# Editing a minibinder against a Salinimicrobium response regulator receiver domain

The target is a response regulator receiver domain-containing protein from Salinimicrobium.

Target sequence: MNTDVVIIDDDAVVLFLHKILVEKSPLSSALFCFDNGNDAYSYLCNRTTNEPLLVLLDINMPGMSGWDLLDKISQEQCDNNVWVVMVTSSINSSDKERAAKYSRVIEYLEKPLSKEACETLHSRVQHLLHS

Starting minibinder sequence: SKEEEVERKVEEFRREVEKLFREGELDEEGIAKVLREVLRDLKHEKKEEYIKEFAKLVGEPLKQGLTEEELEEKVEEIVEDAKIVIDIVVN

Backbone model:
């Protein structure tokens, strides 16, 4: 199954690392990178395909935060095949509990992601697509 | 094993980057040179592209007149980030 991946992070190093990790992995057939929430949200609003979408979403971004964008993604207008991984530079229980309240959020991870994390996400998405 | 090769190359990269830091030469050019040397025996179609882009991106914050403590933090970040690039080129 083909999944589109969107990477959203204002940190250029993280964008690069996640891009090359995702490209190496079987996780995506198409990859899109955004360094801010507004451009990412515009992409999501104008998306015309029904391909499954995995969003790697940085929490702490200037302007539109990852939480702001997650709220917008969670509105009823998005199709059912959009899943979110929240990424952070520092894990904390308050943010983990907050992320868990969104049904679209499938993971909460420390950035940068590892090769193992990408493999786990691939398995998780394949399971969700076949359930 | 490939995991052992990745760890050996990461440790070599760490040693050389720490040397650049001690010599006051921790910058984009130095990082690219070290990473290129660490990966010289490997073949990957995008190897040079990754080296140049990685070095450019991690080198940019180093231009900011950082304190010695901030630079030490950057060294650790650069090494951890480079592990991802090294792993991809090895595997």
């Amino acid at each position: 199954m083909n999944t589109d991946v969107v990477i959203i992070d204002d940190d250029a190093v993280v964008l690069f690392l996640h891009k090359i990790l995702v490209e190496k992995s079987p996780l995506s057939s198409a990859l899109f990178c955004f360094d801010n929430g507004n451009d990412a949200y515009s992409y999501l609003c104008n998306r015309t395909t029904n391909e499954p979408l995995l969003v790697l979403l940085d929490i702490n971004m200037p302007g539109m935060s990852g939480w702001d964008l997650l709220d917008k993604i969670s509105q009823e207008q998005c199709d059912n095949n959009v899943w979110v991984v929240m990424v952070t530079s520092s894990i904390n229980s308050s943010d983990k509990e907050r992320a868990a309240k969104y049904s679209r959020v499938i993971e909460y991870l420390e950035k940068p992601l590892s090769k193992e994390a990408c493999e786990t996400l691939h398995s998780r998405v394949q399971h969700l697509l076949h359930s | 094993s490939k995991e052992e090769e990745v760890e050996r190359k990461v440790e070599e990269f760490r040693r050389e980057v720490e040397k650049l830091f001690r010599e006051g030469e921790l910058d984009e050019e130095g990082i690219a040179k070290v990473l290129r040397e660490v990966l010289r025996d490997l073949k990957h179609e995008k190897k040079e592209e990754y080296i140049k882009e990685f070095a450019k991106l991690v080198g940019e914050p180093l231009k900011q007149g950082l304190t010695e403590e901030e630079l030490e933090e950057k060294v650790e970040e650069i090494v951890e980030d480079a592990k991802i690039v090294i792993d991809i080129v090895v595997n």

All structures and binding outcomes here were computed by a prediction model, and none was measured experimentally.

## 1. E53N

The edit E53N, in the binder's third helix, ranked far lower than the starting design, which remained the template, the best design so far. Glutamate and asparagine both lay against the target's F16, so the contacts did not explain the drop. Asparagine is shorter, uncharged and less favorable in a helix, any of which might have mattered.

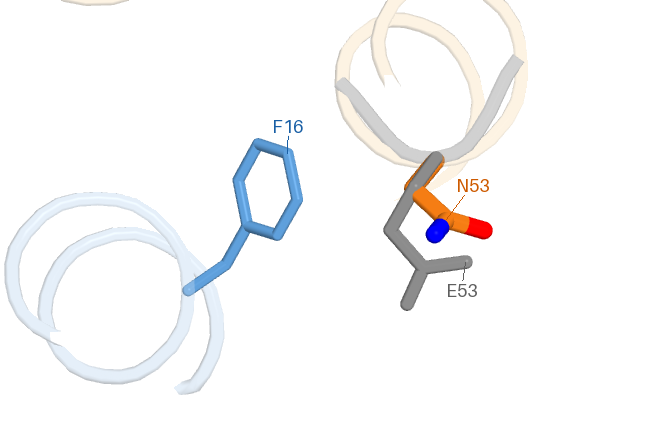
E53N beside the target's F16, with the old side chain in gray, the new one in orange and target residues in blue. Throughout, dashed lines are the polar contacts of just the one model drawn; the discussion ignores those that don't recur across predictions.

## 2. V58S, D81E, I84V, I88V

Combining V58S in helix 3 with D81E, I84V and I88V in helix 4 was expected to reduce affinity sharply. Serine only grazed the target's V13, which valine had packed against, while glutamate carried a negative charge alongside the target's V13 and L17. Both new valines kept their predecessors' partners. Poorer nonpolar cover around V13 may have outweighed the binder's new contacts with the target's L17 and K115.

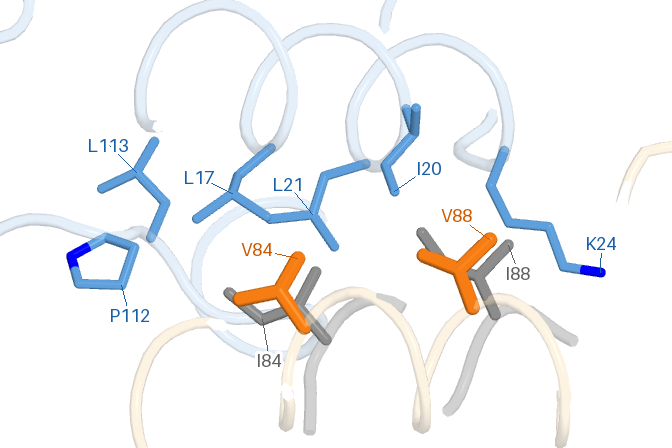
I84V and I88V among the target's L17, I20, L21, K24 and P112.

## 3. K46R, I84M, D87Y, N91D

The variant carrying K46R, I84M, D87Y and N91D underperformed badly in silico, and could not be placed reliably on the target. In the template, binder I84 had sat against the target's L17, L21 and P112, and N91 had made a backbone hydrogen bond to its K24. Binder K46 and D87 had been marginal. Flexible methionine may have fitted position 84 poorly, but that edit was not tested alone.

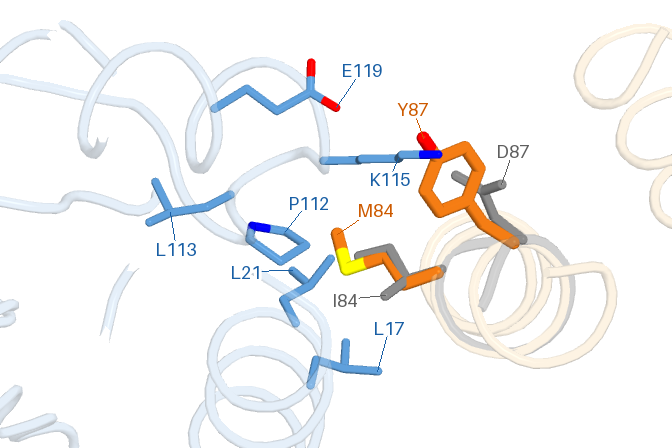
I84M and D87Y, overlaid on the template's pose, near the target's L17, L21, P112 and K115.

## 4. L57N

On its own, L57N in helix 3 was predicted to destabilize the complex severely. Leucine had spanned the target's A12, V13 and F16, whereas asparagine no longer reached F16. These nonpolar side chains offer an amide no hydrogen bonds, so the edit probably sacrificed hydrophobic packing for little in return.

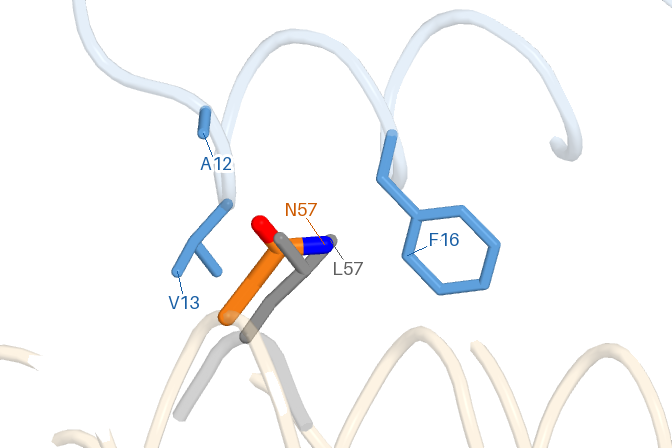
L57N next to the target's A12, V13 and F16.

## 5. E53V, F54Y, D81E, I84A

Together, E53V, F54Y, D81E and I84A ranked far below the template, with no dependable binding pose. The binder's E53 and F54 had both rested on the target's F16, and its D81 and I84 on L17. Alanine removed most of the side chain at 84, and tyrosine added a polar hydroxyl at 54, but the blame could not be apportioned.

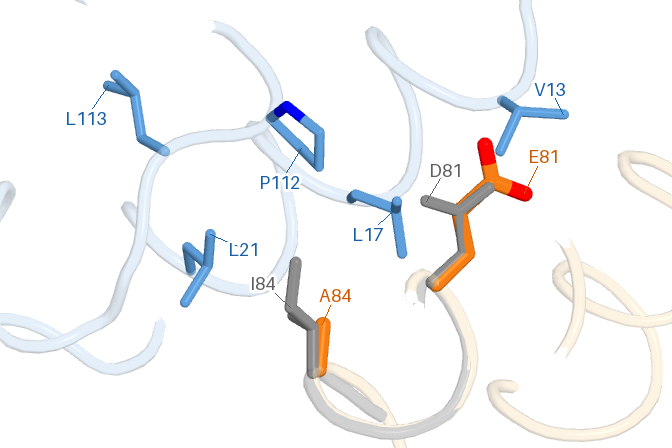
I84A and D81E, overlaid on the template's pose, near the target's V13, L17, L21 and P112.

## 6. E53Y, D81Y, V85L, I88R

A variant with E53Y, D81Y, V85L and I88R underperformed in silico, and it docked differently. Binder position 53 left the target's F16 for V14, K111 and P112, while position 81 moved from L17 to F16 and I20. Arginine at 88 met the target's V13 instead of I20 and L21, and position 85 stayed marginal. With the whole interface rearranged, little could be learned about any one edit.

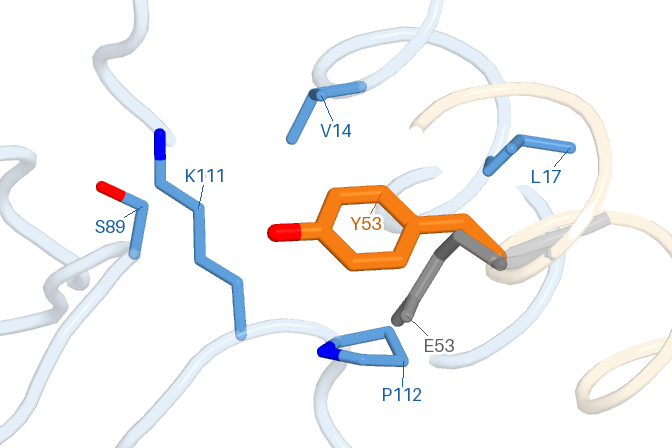
E53Y near the target's V14, K111 and P112, with the old binder superimposed on the new pose.

## 7. D27N, H44F, E80R, I88V

The edits D27N, H44F, E80R and I88V were expected to reduce affinity. Binder positions 27 and 80 had no lasting target contact before or after, and F44 merely brushed the target's K24. At 88, valine reached the target's L21 and K24 but gave up I20.

The binder's K46 gained a salt bridge and its Y50 a hydrogen bond, both with the target's E23. However, binder I84 lost the target's L21, and N91 lost its bond to K24. The new polar links apparently did not compensate.

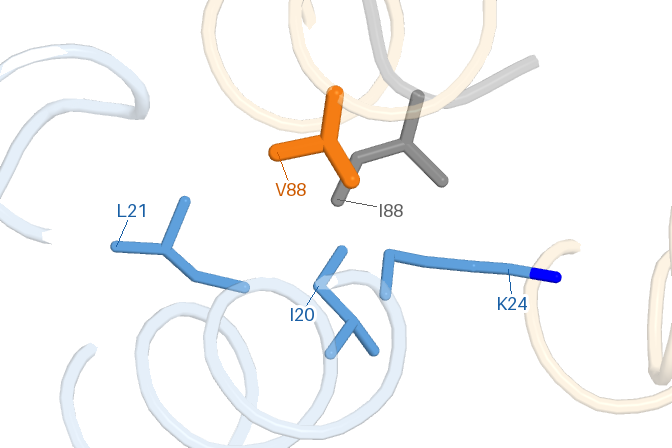
I88V beside the target's I20, L21 and K24.

## 8. E53H

With E53H alone, the design ranked much lower, and its position on the target became uncertain. Histidine might seem a natural partner for the ring of the target's F16, yet it served no better than asparagine had. Glutamate's charge or its suitability for a helix may have counted for more than that contact revealed.

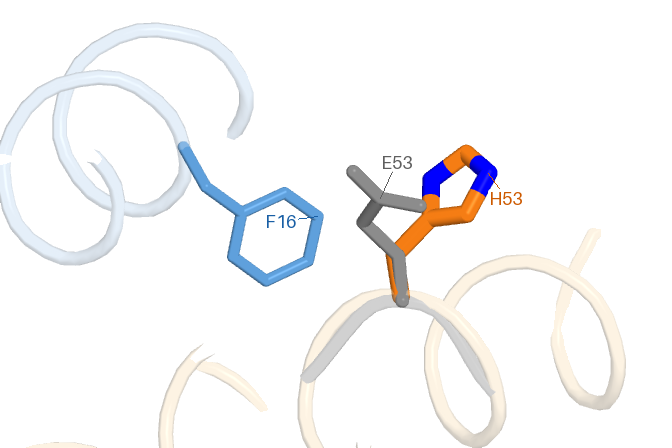
E53H, overlaid on the template's pose, beside the target's F16.

## 9. F54Y, L57E, I84F, I88M

The combination of F54Y, L57E, I84F and I88M was predicted to destabilize the complex greatly, and it yielded no trustworthy pose. All four binder positions had packed on nonpolar target residues. Glutamate at 57 would have put a charge against the target's A12, V13 and F16, and phenylalanine may have crowded position 84, though neither explanation was tested separately.

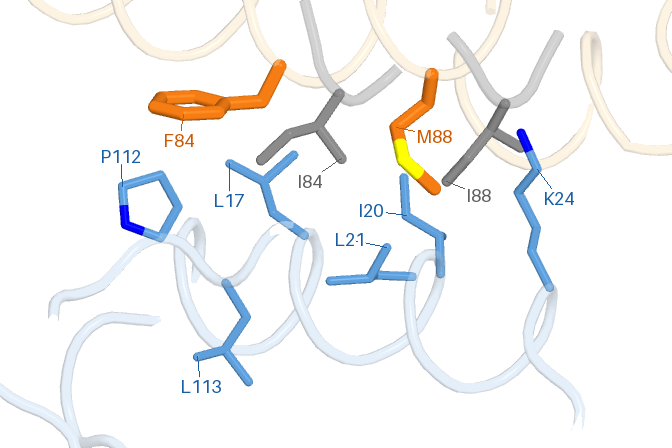
I84F and I88M among the target's L17, I20, L21, K24 and P112.

## 10. D87W

D87W, in helix 4, ranked about level with the template and was not kept. Aspartate had scarcely reached the target's K115, whereas tryptophan lay against L21, K24 and K115, and the neighboring binder I88 also picked up K24. The extra contact brought no predicted benefit, perhaps because flexible lysines make a poor pocket for a large ring.

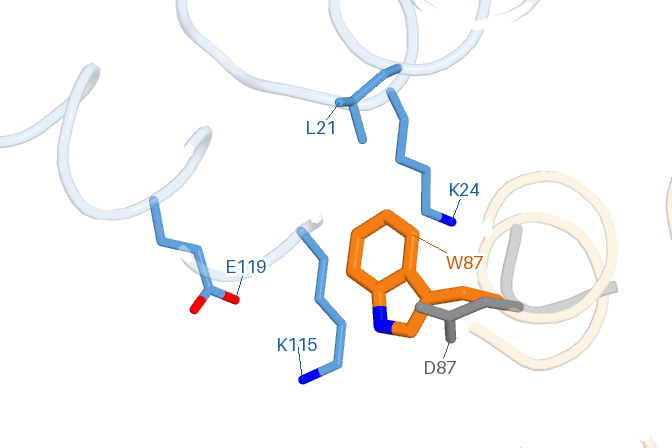
D87W near the target's L21, K24 and K115.

## 11. V58M, D81W, I84G, N91Y

In silico, the variant with V58M, D81W, I84G and N91Y underperformed by a wide margin. Methionine still met the target's V13, and tryptophan spread over V13, V14, L17 and P112. Tyrosine lay on the target's K115, while the backbone bond to K24 passed from binder position 91 to I88.

Glycine at 84, though, lost the target's L21 and P112 and hardly reached L17. Lacking a side chain and tending to weaken helices, it could have masked any benefit from tryptophan.

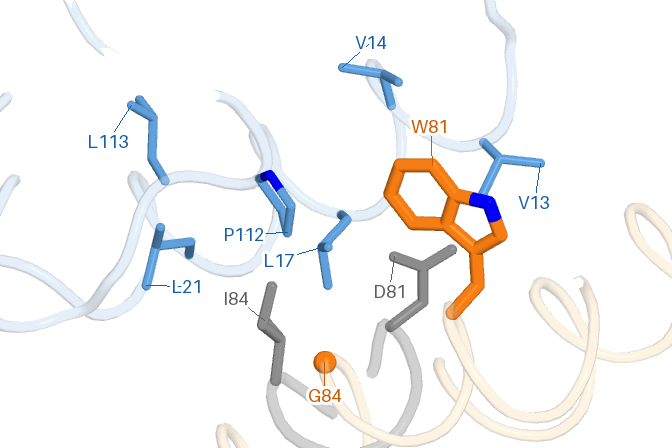
D81W and I84G near the target's V13, V14, L17, L21 and P112.

## 12. V58T, E68R, I84V, I88V

V58T, E68R, I84V and I88V together ranked lower than the template. Threonine stayed on the target's V13 but brought a hydroxyl to that nonpolar contact, a possible cost. Valine at 84 kept the target's L17 and P112 and lost L21, while valine at 88 added K24 to I20 and L21. Binder F54 gained the target's L17, and position 68 stayed out of the interface.

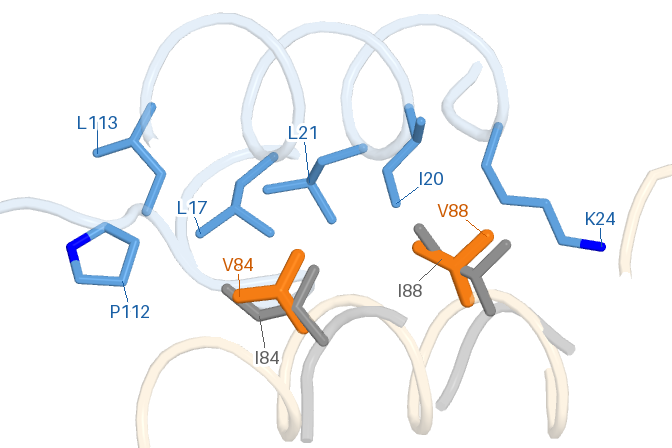
I84V and I88V facing the target's L17, I20, L21, K24 and P112.

## 13. I88L

The single edit I88L was expected to reduce affinity. Leucine retained the target's I20 and L21 and added K24, so no lost contact accounted for the result. Isoleucine branches closer to the backbone than leucine does, and that shape may have suited the site better.

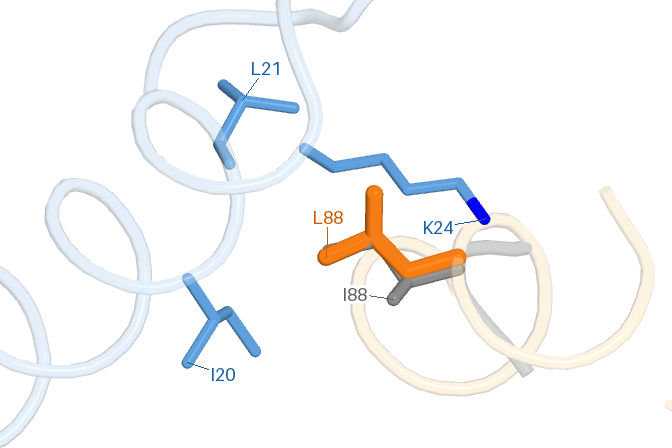
I88L against the target's I20, L21 and K24.

## 14. F54M

F54M, in helix 3, ranked far lower and left the binder without a reliable pose. Phenylalanine had packed against the target's F16. Since methionine is also nonpolar, hydrophobicity alone seemed insufficient. The rigid ring may have supported the interface, the binder's own fold, or both.

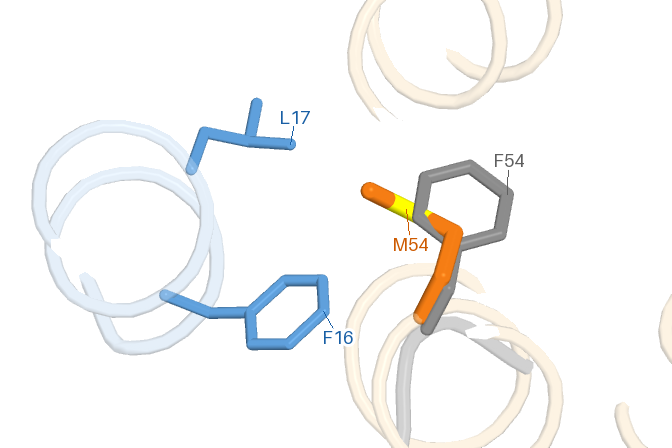
F54M, overlaid on the template's pose, near the target's F16 and L17.

## 15. D81F

With D81F in helix 4, the variant outperformed the starting design in silico and became the template. Aspartate had touched only the target's L17, whereas phenylalanine covered V13, L17 and P112. Replacing a charge with a ring on this nonpolar patch probably improved burial, even though binder F54 lost its contact with the target's F16. Tyrosine and tryptophan had appeared at 81 only alongside other edits, which could have hidden a similar effect.

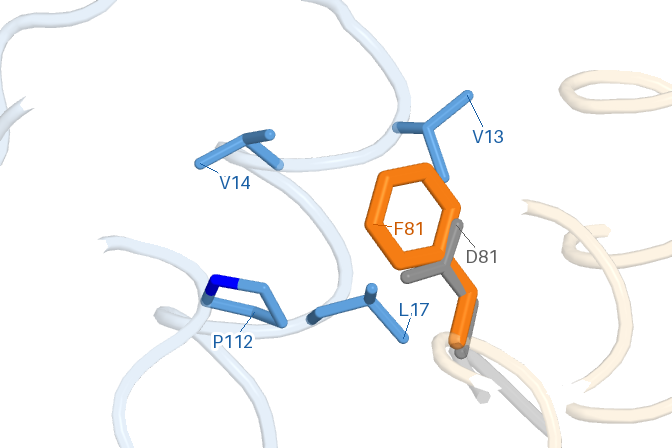
D81F among the target's V13, V14, L17 and P112.

## 16. E11R, E68R, I84V, I88V

Adding E11R, E68R, I84V and I88V was predicted to stabilize the complex further, and all four joined F81 in the new template. Neither arginine made lasting contact with the target. Valine at 84 held the target's L17 and P112 but not L21, and valine at 88 lay on I20, L21 and K24. The binder's D87 and N91 both settled against the target's K115.

Three of these edits had been in variant 12, which ranked lower. The smaller valines may have fitted better beside bulky F81, but the absence of V58T or the presence of E11R could also explain the difference.

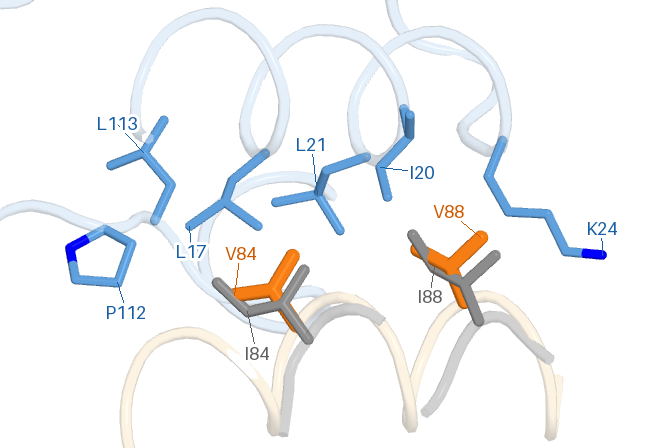
I84V and I88V with the target's L17, I20, L21, K24 and P112.

## 17. F81D

The reversion F81D ranked lower, so phenylalanine stayed. Aspartate kept the target's L17 but lost V13 and P112. Binder F54 regained the target's F16 and V85 met I20, apparently without making up the difference. Position 81 had now been isolated in two backgrounds, and the predictions preferred the ring in both.

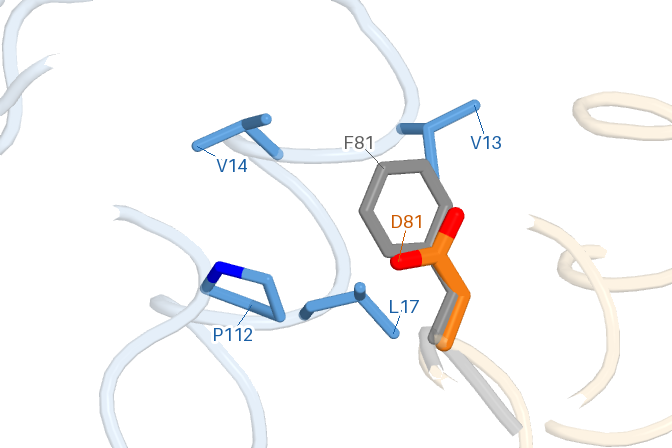
F81D near the target's V13, V14, L17 and P112.

## 18. F54E, L57V, E80P, F81H

A variant bearing F54E, L57V, E80P and F81H was expected to reduce affinity drastically. At 54, a ring on the target's L17 gave way to a charge against F16, and valine at 57 retained only V13. Binder E80 had come to rest on the target's P112, a contact that proline lost, as did histidine at 81 and the unedited V84.

Proline may also have distorted helix 4. As in variant 7, new polar links to the target's E23 did not rescue a design that had shed nonpolar packing.

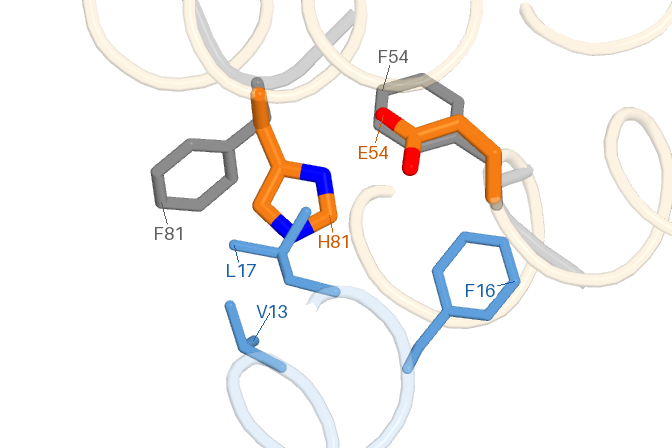
F81H and F54E near the target's V13, F16 and L17, with the old binder superimposed on the new pose.

## 19. E53G, L57H, E80G, D87E

The set E53G, L57H, E80G and D87E underperformed the template in silico and was dropped. The glycines at 53 and 80 only skimmed the target's F16 and P112, respectively, and binder Y50 lost F16 too. Histidine kept leucine's partners, and glutamate at 87 hydrogen-bonded to the backbone of the target's K115. Thinner packing and more flexible helices were plausible causes.

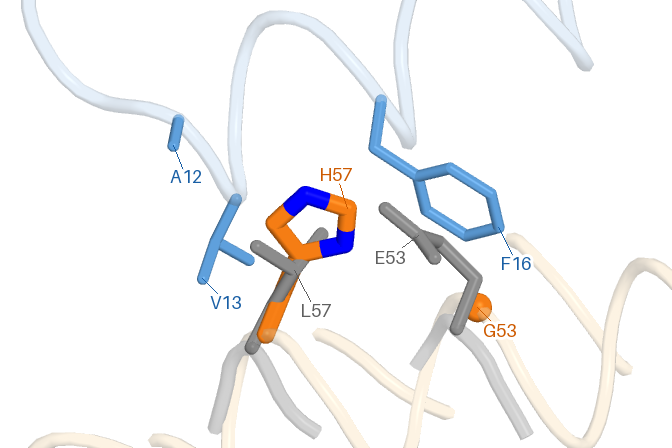
L57H and E53G beside the target's A12, V13 and F16.

## The final design

Variant 16 was the best overall. Carrying E11R, E68R, D81F, I84V and I88V, it ranked far higher than the starting design, and its interface was predicted with confidence.

Final sequence: SKEEEVERKVREFRREVEKLFREGELDEEGIAKVLREVLRDLKHEKKEEYIKEFAKLVGEPLKQGLTREELEEKVEEIVEFAKVVIDVVVN

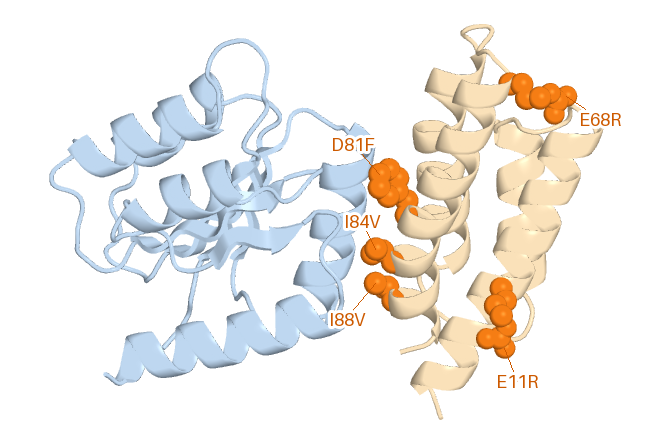
The whole final complex, with the target in pale blue, the binder in pale orange and side chains that differ from the start as orange spheres.

## What this target wants from a binder

The predictions favored close nonpolar packing on the target's A12, V13, F16, L17, I20, L21 and P112. On binder helix 4, the clearest preference was phenylalanine over aspartate at 81, bridging the target's V13, L17 and P112. Compact, branched side chains suited positions 84 and 88, although valines ranked higher only in a combined edit with F81 already present.

On helix 3, the predictions favored keeping E53 against the target's F16, F54 beside F16 and L17, and L57 across A12, V13 and F16. Binder Y50, never edited, covered the target's F16 and I20, and V58 lay on V13. At the edge, binder D87 and N91 met the target's K115, and N91 also bonded to K24.

The edits to avoid, according to these predictions, were asparagine or histidine at 53, methionine at 54, asparagine at 57 and leucine at 88. Glycine or proline in the interface helices and polar residues at 58 also looked unfavorable, though only in combinations. Extra contacts at the rim, whether from tryptophan at 87 or polar links to the target's E23, did not by themselves mark a higher-ranking design.